Scientist: The target is a toxin-antitoxin system protein from Campylobacterota: MKRFDEWNDLKKDLDEKEEFVIPKEREVYWASIGENIGYEQNGKGGSFSRPVLIVKKYSKNMFFGVPLSTQIKEGSFFYNFTFLDETSNALIVQSRLFDAKRLENRLGMISEEDFENIKGKIKVLLGM

The starting nanobody, numbered sequentially along its chain, is: ELQLVESGGGLVQAGGSLTVSCAASGSSFGVVPTGWSRQAPGKERELVAEIKNNGRLNYADTVKGRFTISRDNAKNTLYLQMNSLKPEDTAMYYCAAKGLYSDSDGGYQYWGQGTQVTVSG

Folding the sequences together gives this model.
């Protein structure tokens, strides 16, 4: 059961946020991604959050990010790797623009090798 | 995966102070929520202090103003400074941590073996 009304309340609070993290490429943060439609990725818990890798910083306010998961999956939609000794999966197909106001605590930085591989998978998935 | 080992427990007089420590191993220690729980004989385990994933500190009402939690990421060590100890604080004290991908509402996944604190008197 999706918690759309609950997310709407948190969304209003996030939008009013005055202090927020400035995105840095290759870093992973917990981010409030919300309760979304259909196959779109949802966040978990009271913060509607999930770890997100920052792929491209557009400004202090905006970045292109990739949500992360613990579920190992194969195919062009996914990239499996290890991050801080934990099994991780980048949900390539769920890549999108995010506002920096969604960012909370920093988890760390992925390896340069994994970062380049993730960017490569995004490029291929987009037909570029 | 995290491994947690507590130390520093012992016998202390009522009104006294004691610091317990938790040595952690694992790459995620500095970025996951961590905390101290205690369990007295015949009672349920109680979370007494925690460092949340945003770095904020939370304390049980029964220990506010007397206990201080802190974390030294350089030493991979969690501390609980306990002041103005009461006989009611007598318990096994457990260090705990959440997993890297555990959300804010998730339970603690990693636990130490505990260190006994006994407050006499």
């Amino acid at each position: 059961m999706k918690r759309f009304d609950e997310w709407n309340d948190l969304k209003k609070d996030l939008d009013e946020k005055e202090e927020f993290v400035i995105p840095k490429e290759r870093e992973v943060y917990w981010a409030s991604i919300g309760e979304n439609i259909g196959y779109e990725q949802n966040g978990k818990g009271g913060s509607f959050s999930r770890p997100v890798l920052i792929v491209k910083k557009y400004s202090k306010n905006m970045f292109f990010g990739v949500p992360l998961s613990t579920q190992i999956k194969e195919g062009s939609f996914f990239y499996n790797f290890t991050f801080l000794d934990e099994t991780s999966n980048a949900l390539i197909v769920q890549s999108r623009l995010f506002d920096a106001k969604r960012l909370e605590n920093r988890l760390g930085m992925i390896s340069e090798e994994d970062f380049e591989n993730i960017k490569g998978k995004i490029k291929v998935l987009l037909g570029m | 995966e995290l491994q947690l080992v507590e130390s520093g427990g012992g016998l202390v007089q009522a009104g006294g102070s004691l610091t317990v420590s938790c040595a952690a191993s694992g790459s995620s220690f500095g970025v996951v929520p961590t905390g101290w729980s205690r369990q007295a004989p015949g009672k349920e385990r109680e979370l007494v202090a925690e460092i949340k994933n945003n770095g904020r500190l939370n304390y049980a009402d029964t220990v506010k103003g007397r206990f201080t939690i802190s974390r030294d990421n350089a030493k991979n060590t969690l501390y609980l400074q306990m002041n103005s100890l009461k006989p009611e604080d007598t318990a096994m004290y457990y260090c705990a941590a959440k997993g890297l991908y555990s959300d804010s509402d998730g339970g603690y996944q990693y636990w130490g073996q505990g260190t006994q604190v006994t407050v006499s008197g």

Every structure and binding outcome here is computed rather than measured.

The first candidate is Gly55Glu+Ser104Asp. The binder's Gly55, in CDR2, has no stable contact, while Ser104, in CDR3, grazes target Gly46 and Ser47. Is it true that this pair would impair recognition?

Colleague: Not true; recognition is predicted to improve, and this becomes the reference, the design to build on. Asp104 hydrogen-bonds to target Ser47, and binder Ser27 settles against target Asp85. Glu55 finds no lasting partner, so the carboxylate at 104 is the likelier contributor, though the two changes are not separated.

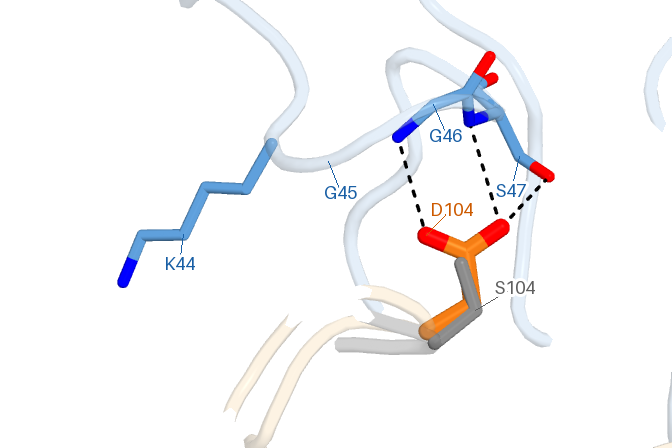
Ser104Asp near target Gly46 and Ser47, with the old side chain gray, the new one orange and target residues blue. Throughout, dashed lines are the polar contacts of just the one model drawn; the text counts only contacts that most of the models share.

Scientist: In CDR2, Asn53 makes a backbone hydrogen bond with target Asn105. Is the Asn53Arg variant worse at binding than the reference?

Colleague: No, it is predicted to be better, and becomes the reference. Arg53 keeps that bond, lies against target Trp30 and Asn105, hydrogen-bonds to Ser49 and Asn105, and forms a salt bridge with Glu104. Binder Tyr101 also gains a backbone bond to target Lys44. Arginine's length and positive charge probably engage partners that asparagine cannot reach.

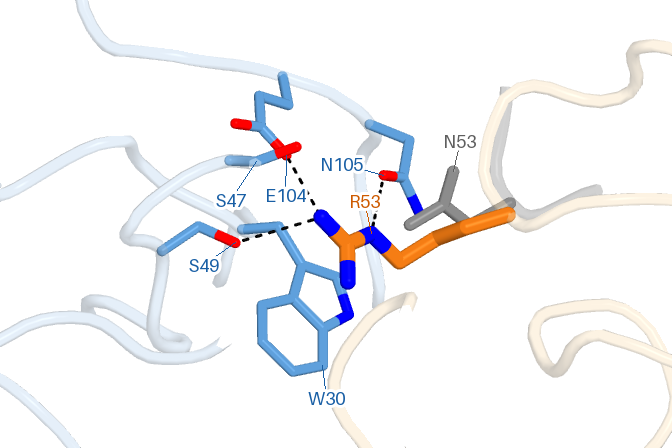
Asn53Arg with target Trp30, Ser49, Glu104 and Asn105.

Scientist: Val31, in CDR1, rests on target Leu107. True or false: Val31Ile makes a weaker binder.

Colleague: True, it is predicted to be weaker, so valine stays. Ile31 still meets target Leu107, but binder Leu100 no longer does. The extra carbon may crowd a snug hydrophobic cluster.

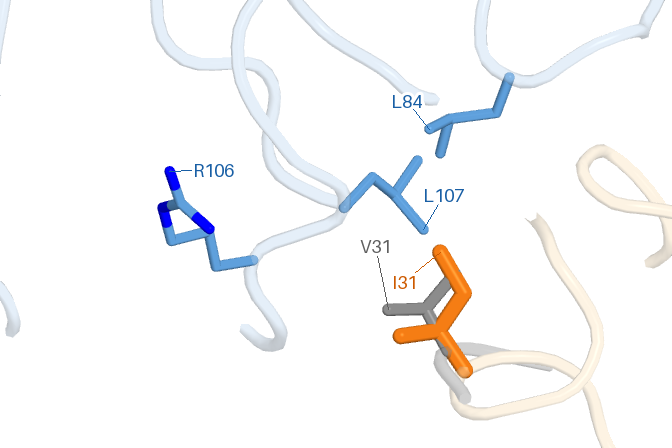
Val31Ile with target Leu84, Arg106 and Leu107.

Scientist: Binder Asp104 hydrogen-bonds to the backbone of target Gly46 and Ser47, and to the Ser47 side chain. Assume Asp104His is introduced. Is binding predicted to drop?

Colleague: Yes, it is predicted to drop. His104 touches and bonds to Ser47, but the backbone bonds disappear. Binder Tyr101 and Asp105 also lose contact with target Ser69 and Gly45, respectively. A compact carboxylate probably suits this loop's backbone amides better than a ring does.

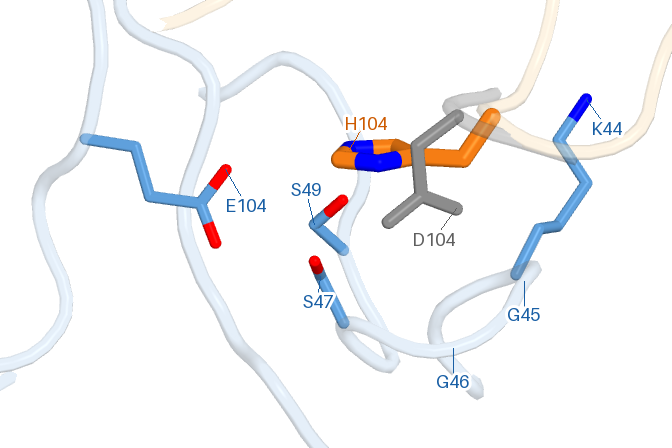
Asp104His beside the target loop from Lys44 to Ser47.

Scientist: In CDR3, Tyr101 nestles against target Pro51, Leu68, Ser69 and Thr70 and hydrogen-bonds to Ser88 and Lys44, while binder Asp104 holds the target's Gly46 and Ser47. What does Tyr101Leu+Asp104Tyr do to binding?

Colleague: It greatly weakens predicted binding. No reliable arrangement of the complex emerges, so there are no new contacts to read. Losing the aromatic ring at 101, the carboxylate at 104, or both could be responsible.

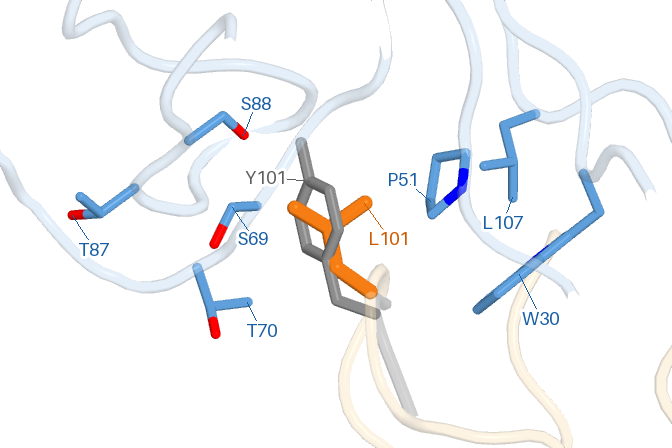
Tyr101Leu with target Pro51, Ser69, Thr70 and Ser88.

Scientist: Binder Val31 and Leu100 share target Leu107, and Leu100, in CDR3, also contacts target Phe83, Leu84 and Glu86. How does Val31Leu+Leu100Lys compare with the reference?

Colleague: It probably underperforms by a wide margin, and the binder cannot be placed with confidence. A charge in this largely hydrophobic patch may be costly, and the larger residue at 31 may add crowding.

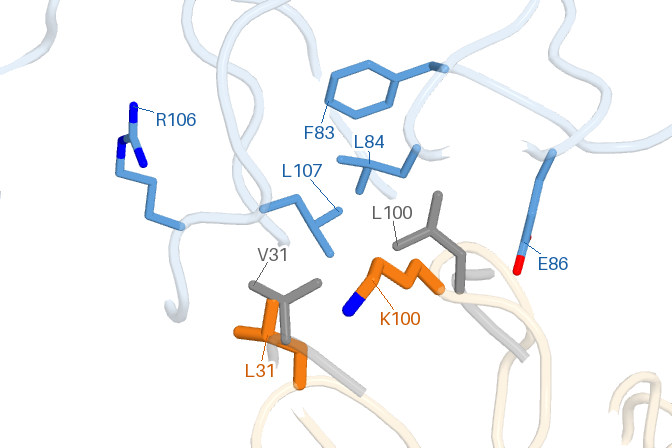
Val31Leu+Leu100Lys with target Phe83, Leu84, Glu86 and Leu107.

Scientist: Val31Tyr alone, replacing the valine against target Leu107, would impair recognition. True?

Colleague: True, predicted recognition is severely impaired, with no trustworthy bound structure. Taken with the isoleucine result, this suggests little room for anything larger than valine.

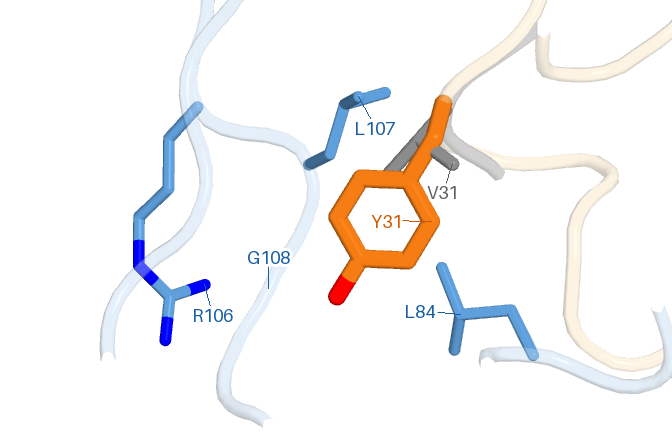
Val31Tyr with target Leu84, Arg106, Leu107 and Gly108.

Scientist: Ser27, in CDR1, sits against target Leu84 and Asp85 and hydrogen-bonds to the latter. Is Ser27Arg worse at binding than the reference?

Colleague: Yes, it is computed to be far worse. Arg27 forms a salt bridge with target Glu86 but gives up serine's contacts. The charge pair apparently cannot replace a close fit against this loop.

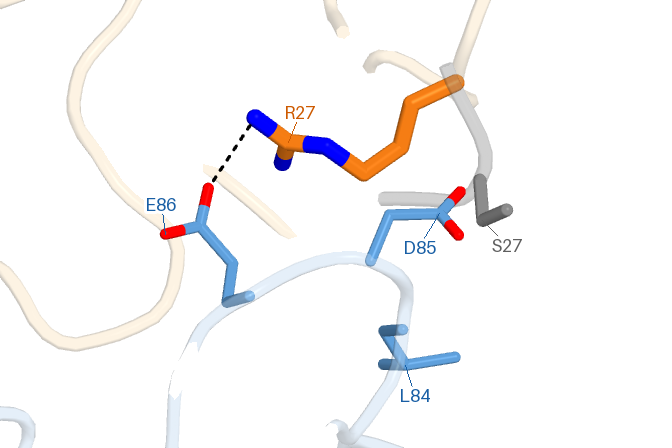
Ser27Arg with target Leu84, Asp85 and Glu86.

Scientist: Binder Arg53 engages target Trp30, Ser49, Glu104 and Asn105. True or false: Arg53His weakens the binder.

Colleague: True, modelled binding is weaker. His53 retains only the contact and backbone bond with Asn105. Shorter and mostly uncharged, it probably shares asparagine's inability to bridge to Glu104 and Ser49.

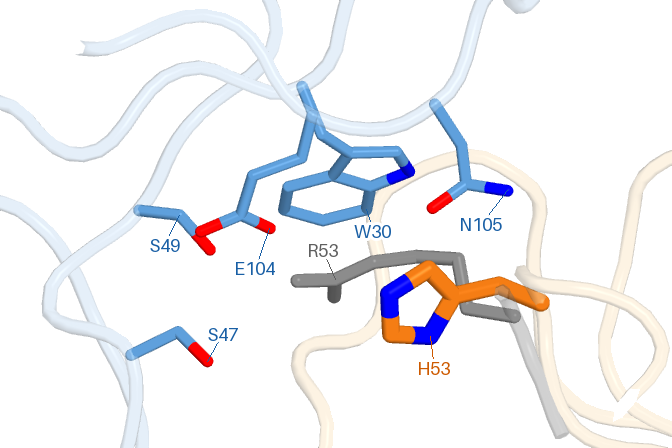
Arg53His with target Trp30, Ser49, Glu104 and Asn105.

Scientist: Assume Ser27Tyr replaces the serine that touches target Leu84 and bonds to Asp85. Is binding predicted to drop?

Colleague: Yes, it is predicted to drop sharply. Tyr27 touches Leu84 but loses Asp85, and binder Tyr101 loses its backbone bond to target Lys44. Tyrosine has a hydroxyl too, but presumably carries it too far out to do serine's job.

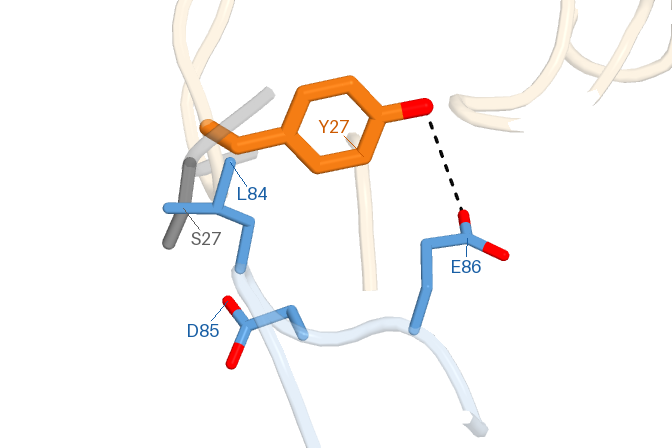
Ser27Tyr with target Leu84, Asp85 and Glu86.

Scientist: Binder Leu100 contacts target Phe83, Leu84, Glu86 and Leu107, while binder Ser102 only brushes target Trp30. What does Leu100Phe+Ser102Ile do?

Colleague: It weakens predicted binding greatly. Both new residues keep the old partners, although binder Tyr101 loses its backbone bond to target Lys44. Added bulk may distort CDR3, but the contacts do not explain so large a loss.

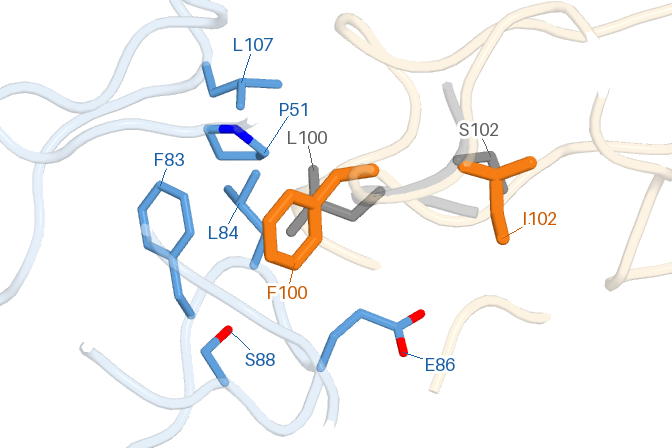
Leu100Phe+Ser102Ile with target Phe83, Leu84, Glu86 and Leu107.

Scientist: Ser28, in CDR1, skims target Leu84, and binder Tyr101 hydrogen-bonds to target Ser88 from its pocket beside Pro51. Evaluate Ser28Thr+Tyr101Phe against the reference.

Colleague: It probably falls far short. Thr28 only grazes target Leu84 and Glu86. Phe101 stays in the pocket and reaches target Phe83, but the bonds to Ser88 and Lys44 vanish. Binder Leu100 and Asp105 also part from target Leu107 and Gly45, respectively. The missing hydroxyl is a plausible cause, though Thr28 may contribute.

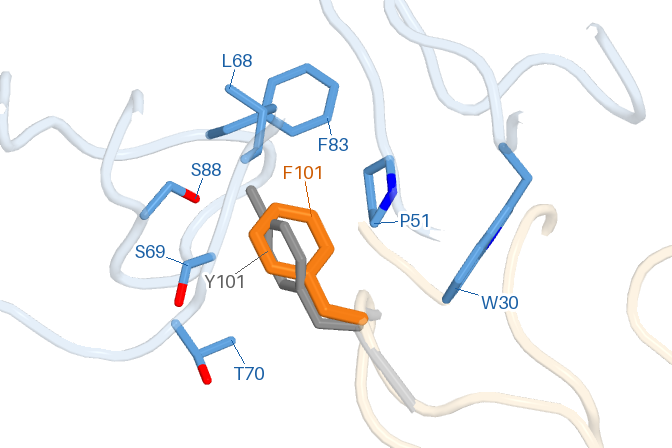
Tyr101Phe with target Pro51, Leu68, Thr70, Phe83 and Ser88.

Scientist: Tyr101Arg, replacing the ring that lies against target Pro51 and Leu68, would impair recognition. True?

Colleague: True, recognition is expected to suffer badly, and no dependable complex is modelled. This single change points to Tyr101 as an anchor, whose pocket probably suits a flexible, charged chain poorly.

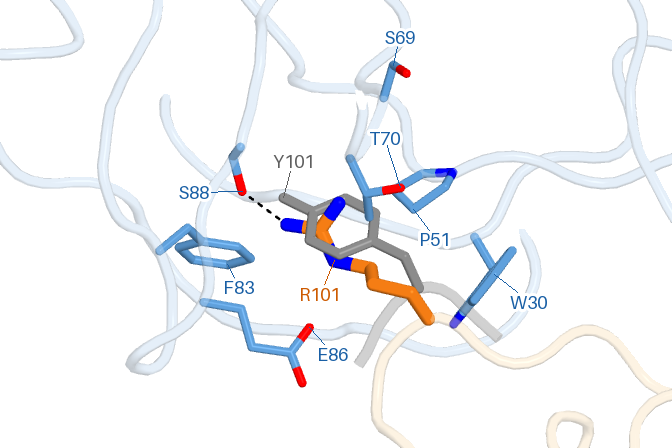
Tyr101Arg with target Pro51, Ser69, Thr70 and Ser88.

Scientist: Binder Tyr101 fills that pocket, and Tyr110, also in CDR3, hydrogen-bonds to target Glu86. Is Tyr101Glu+Tyr110Arg worse than the reference?

Colleague: Yes, predicted binding is much worse. Glu101 forms salt bridges with target Lys44 and Arg50 and hydrogen-bonds to Ser69 and Thr70. Binder Arg110 pairs with target Glu86, which also bonds to binder Ser28. Yet position 101 abandons target Pro51, Leu68 and Ser88, and binder Leu100 leaves target Leu107. Charged groups pay to shed water, so the new pairs may not make up for the ring.

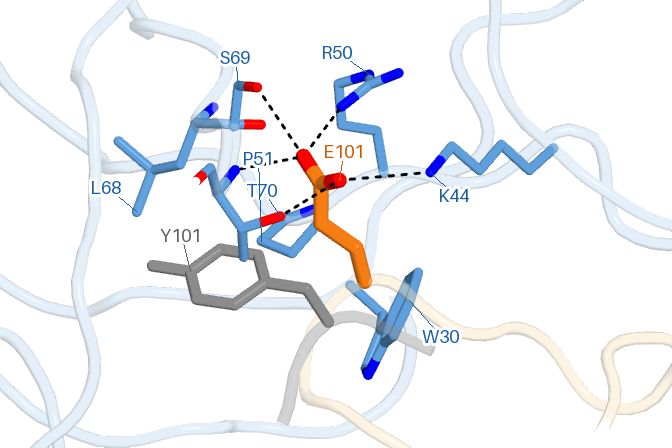
Tyr101Glu with target Lys44, Arg50, Ser69 and Thr70.

Scientist: Asp103, in CDR3, lies against target Lys44 and Gly45. True or false: Asp103Ser makes a weaker binder.

Colleague: False, it is predicted to be stronger, and becomes the reference. Ser103 touches only Lys44, and binder Asp105 loses its bond to the target's Gly46 backbone. However, binder Arg53 gains a hydrogen bond to target Ser47, and binder Asp104 closes against Gly46. A small neutral residue may help this acidic stretch of CDR3 settle.

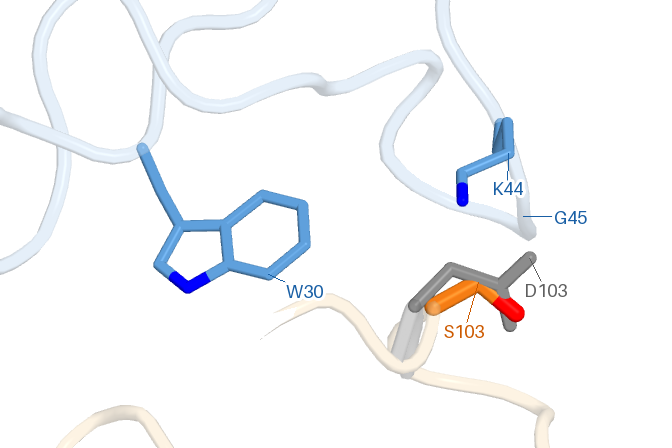
Asp103Ser with target Trp30, Lys44 and Gly45.

Scientist: Binder Ser103 now touches target Lys44, while binder Tyr101 contacts target Pro51, Leu68, Thr70 and Glu86 and bonds to Ser88 and Lys44. Assume Tyr101Phe+Ser103Tyr is introduced. Is binding predicted to drop?

Colleague: Yes, it is predicted to drop, so the reference stands. Tyr103 lies against target Trp30 and Lys44 and hydrogen-bonds to Arg50. Phe101 touches target Pro51, Thr70 and Ser88 but lacks tyrosine's hydrogen bonds, and binder Leu100 and Asp105 again lose target Leu107 and Gly45. Both Phe101 candidates suggest that the hydroxyl matters, though neither isolates it.

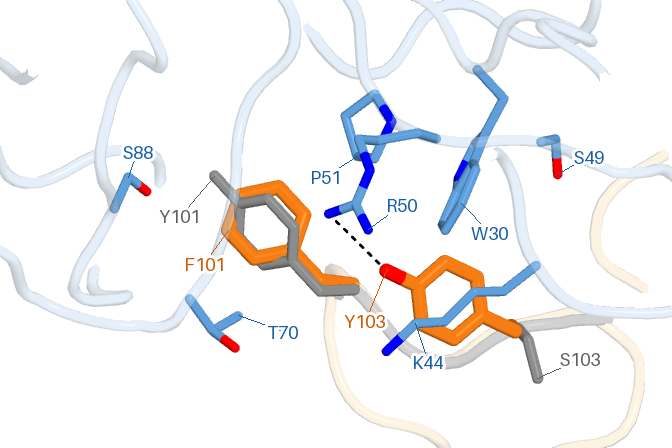
Tyr101Phe+Ser103Tyr with target Trp30, Lys44, Arg50, Pro51 and Ser88.

Scientist: Which design ranks highest overall?

Colleague: The one carrying Asn53Arg+Gly55Glu+Asp103Ser+Ser104Asp. It is predicted to bind far better than the start, with moderate confidence in its interface. Its sequence is: ELQLVESGGGLVQAGGSLTVSCAASGSSFGVVPTGWSRQAPGKERELVAEIKRNERLNYADTVKGRFTISRDNAKNTLYLQMNSLKPEDTAMYYCAAKGLYSSDDGGYQYWGQGTQVTVSG

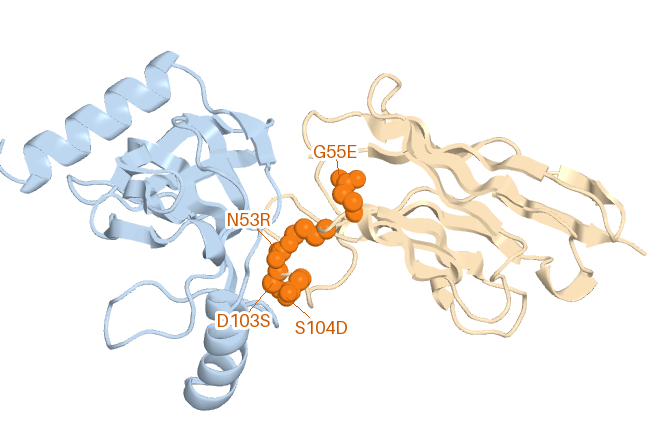
The final complex, with the target pale blue, the binder pale orange and side chains that differ from the start as orange spheres.

Scientist: What does this target want from a binder?

Colleague: The predictions favor tyrosine at binder position 101, with its ring against target Pro51, Leu68 and Thr70 and a hydrogen bond to Ser88. Beside it, they favor modest hydrophobic residues, with Leu100 on the target's Phe83, Leu84 and Leu107 patch and Val31 sharing Leu107.

Around that core, they favor polar side chains of matching reach: Ser27 for target Asp85, Arg53 for target Glu104 and Ser49, Asp104 for target Gly46 and Ser47, and serine over aspartate at binder position 103. The binder's Glu55 has no evident role.

They argue against enlarging binder positions 27 or 31, shortening 53, or putting rings at 104 or charges at 101. Paired changes also caution against charge or bulk at 100. New salt bridges are not expected to pay off when they cost an existing close fit.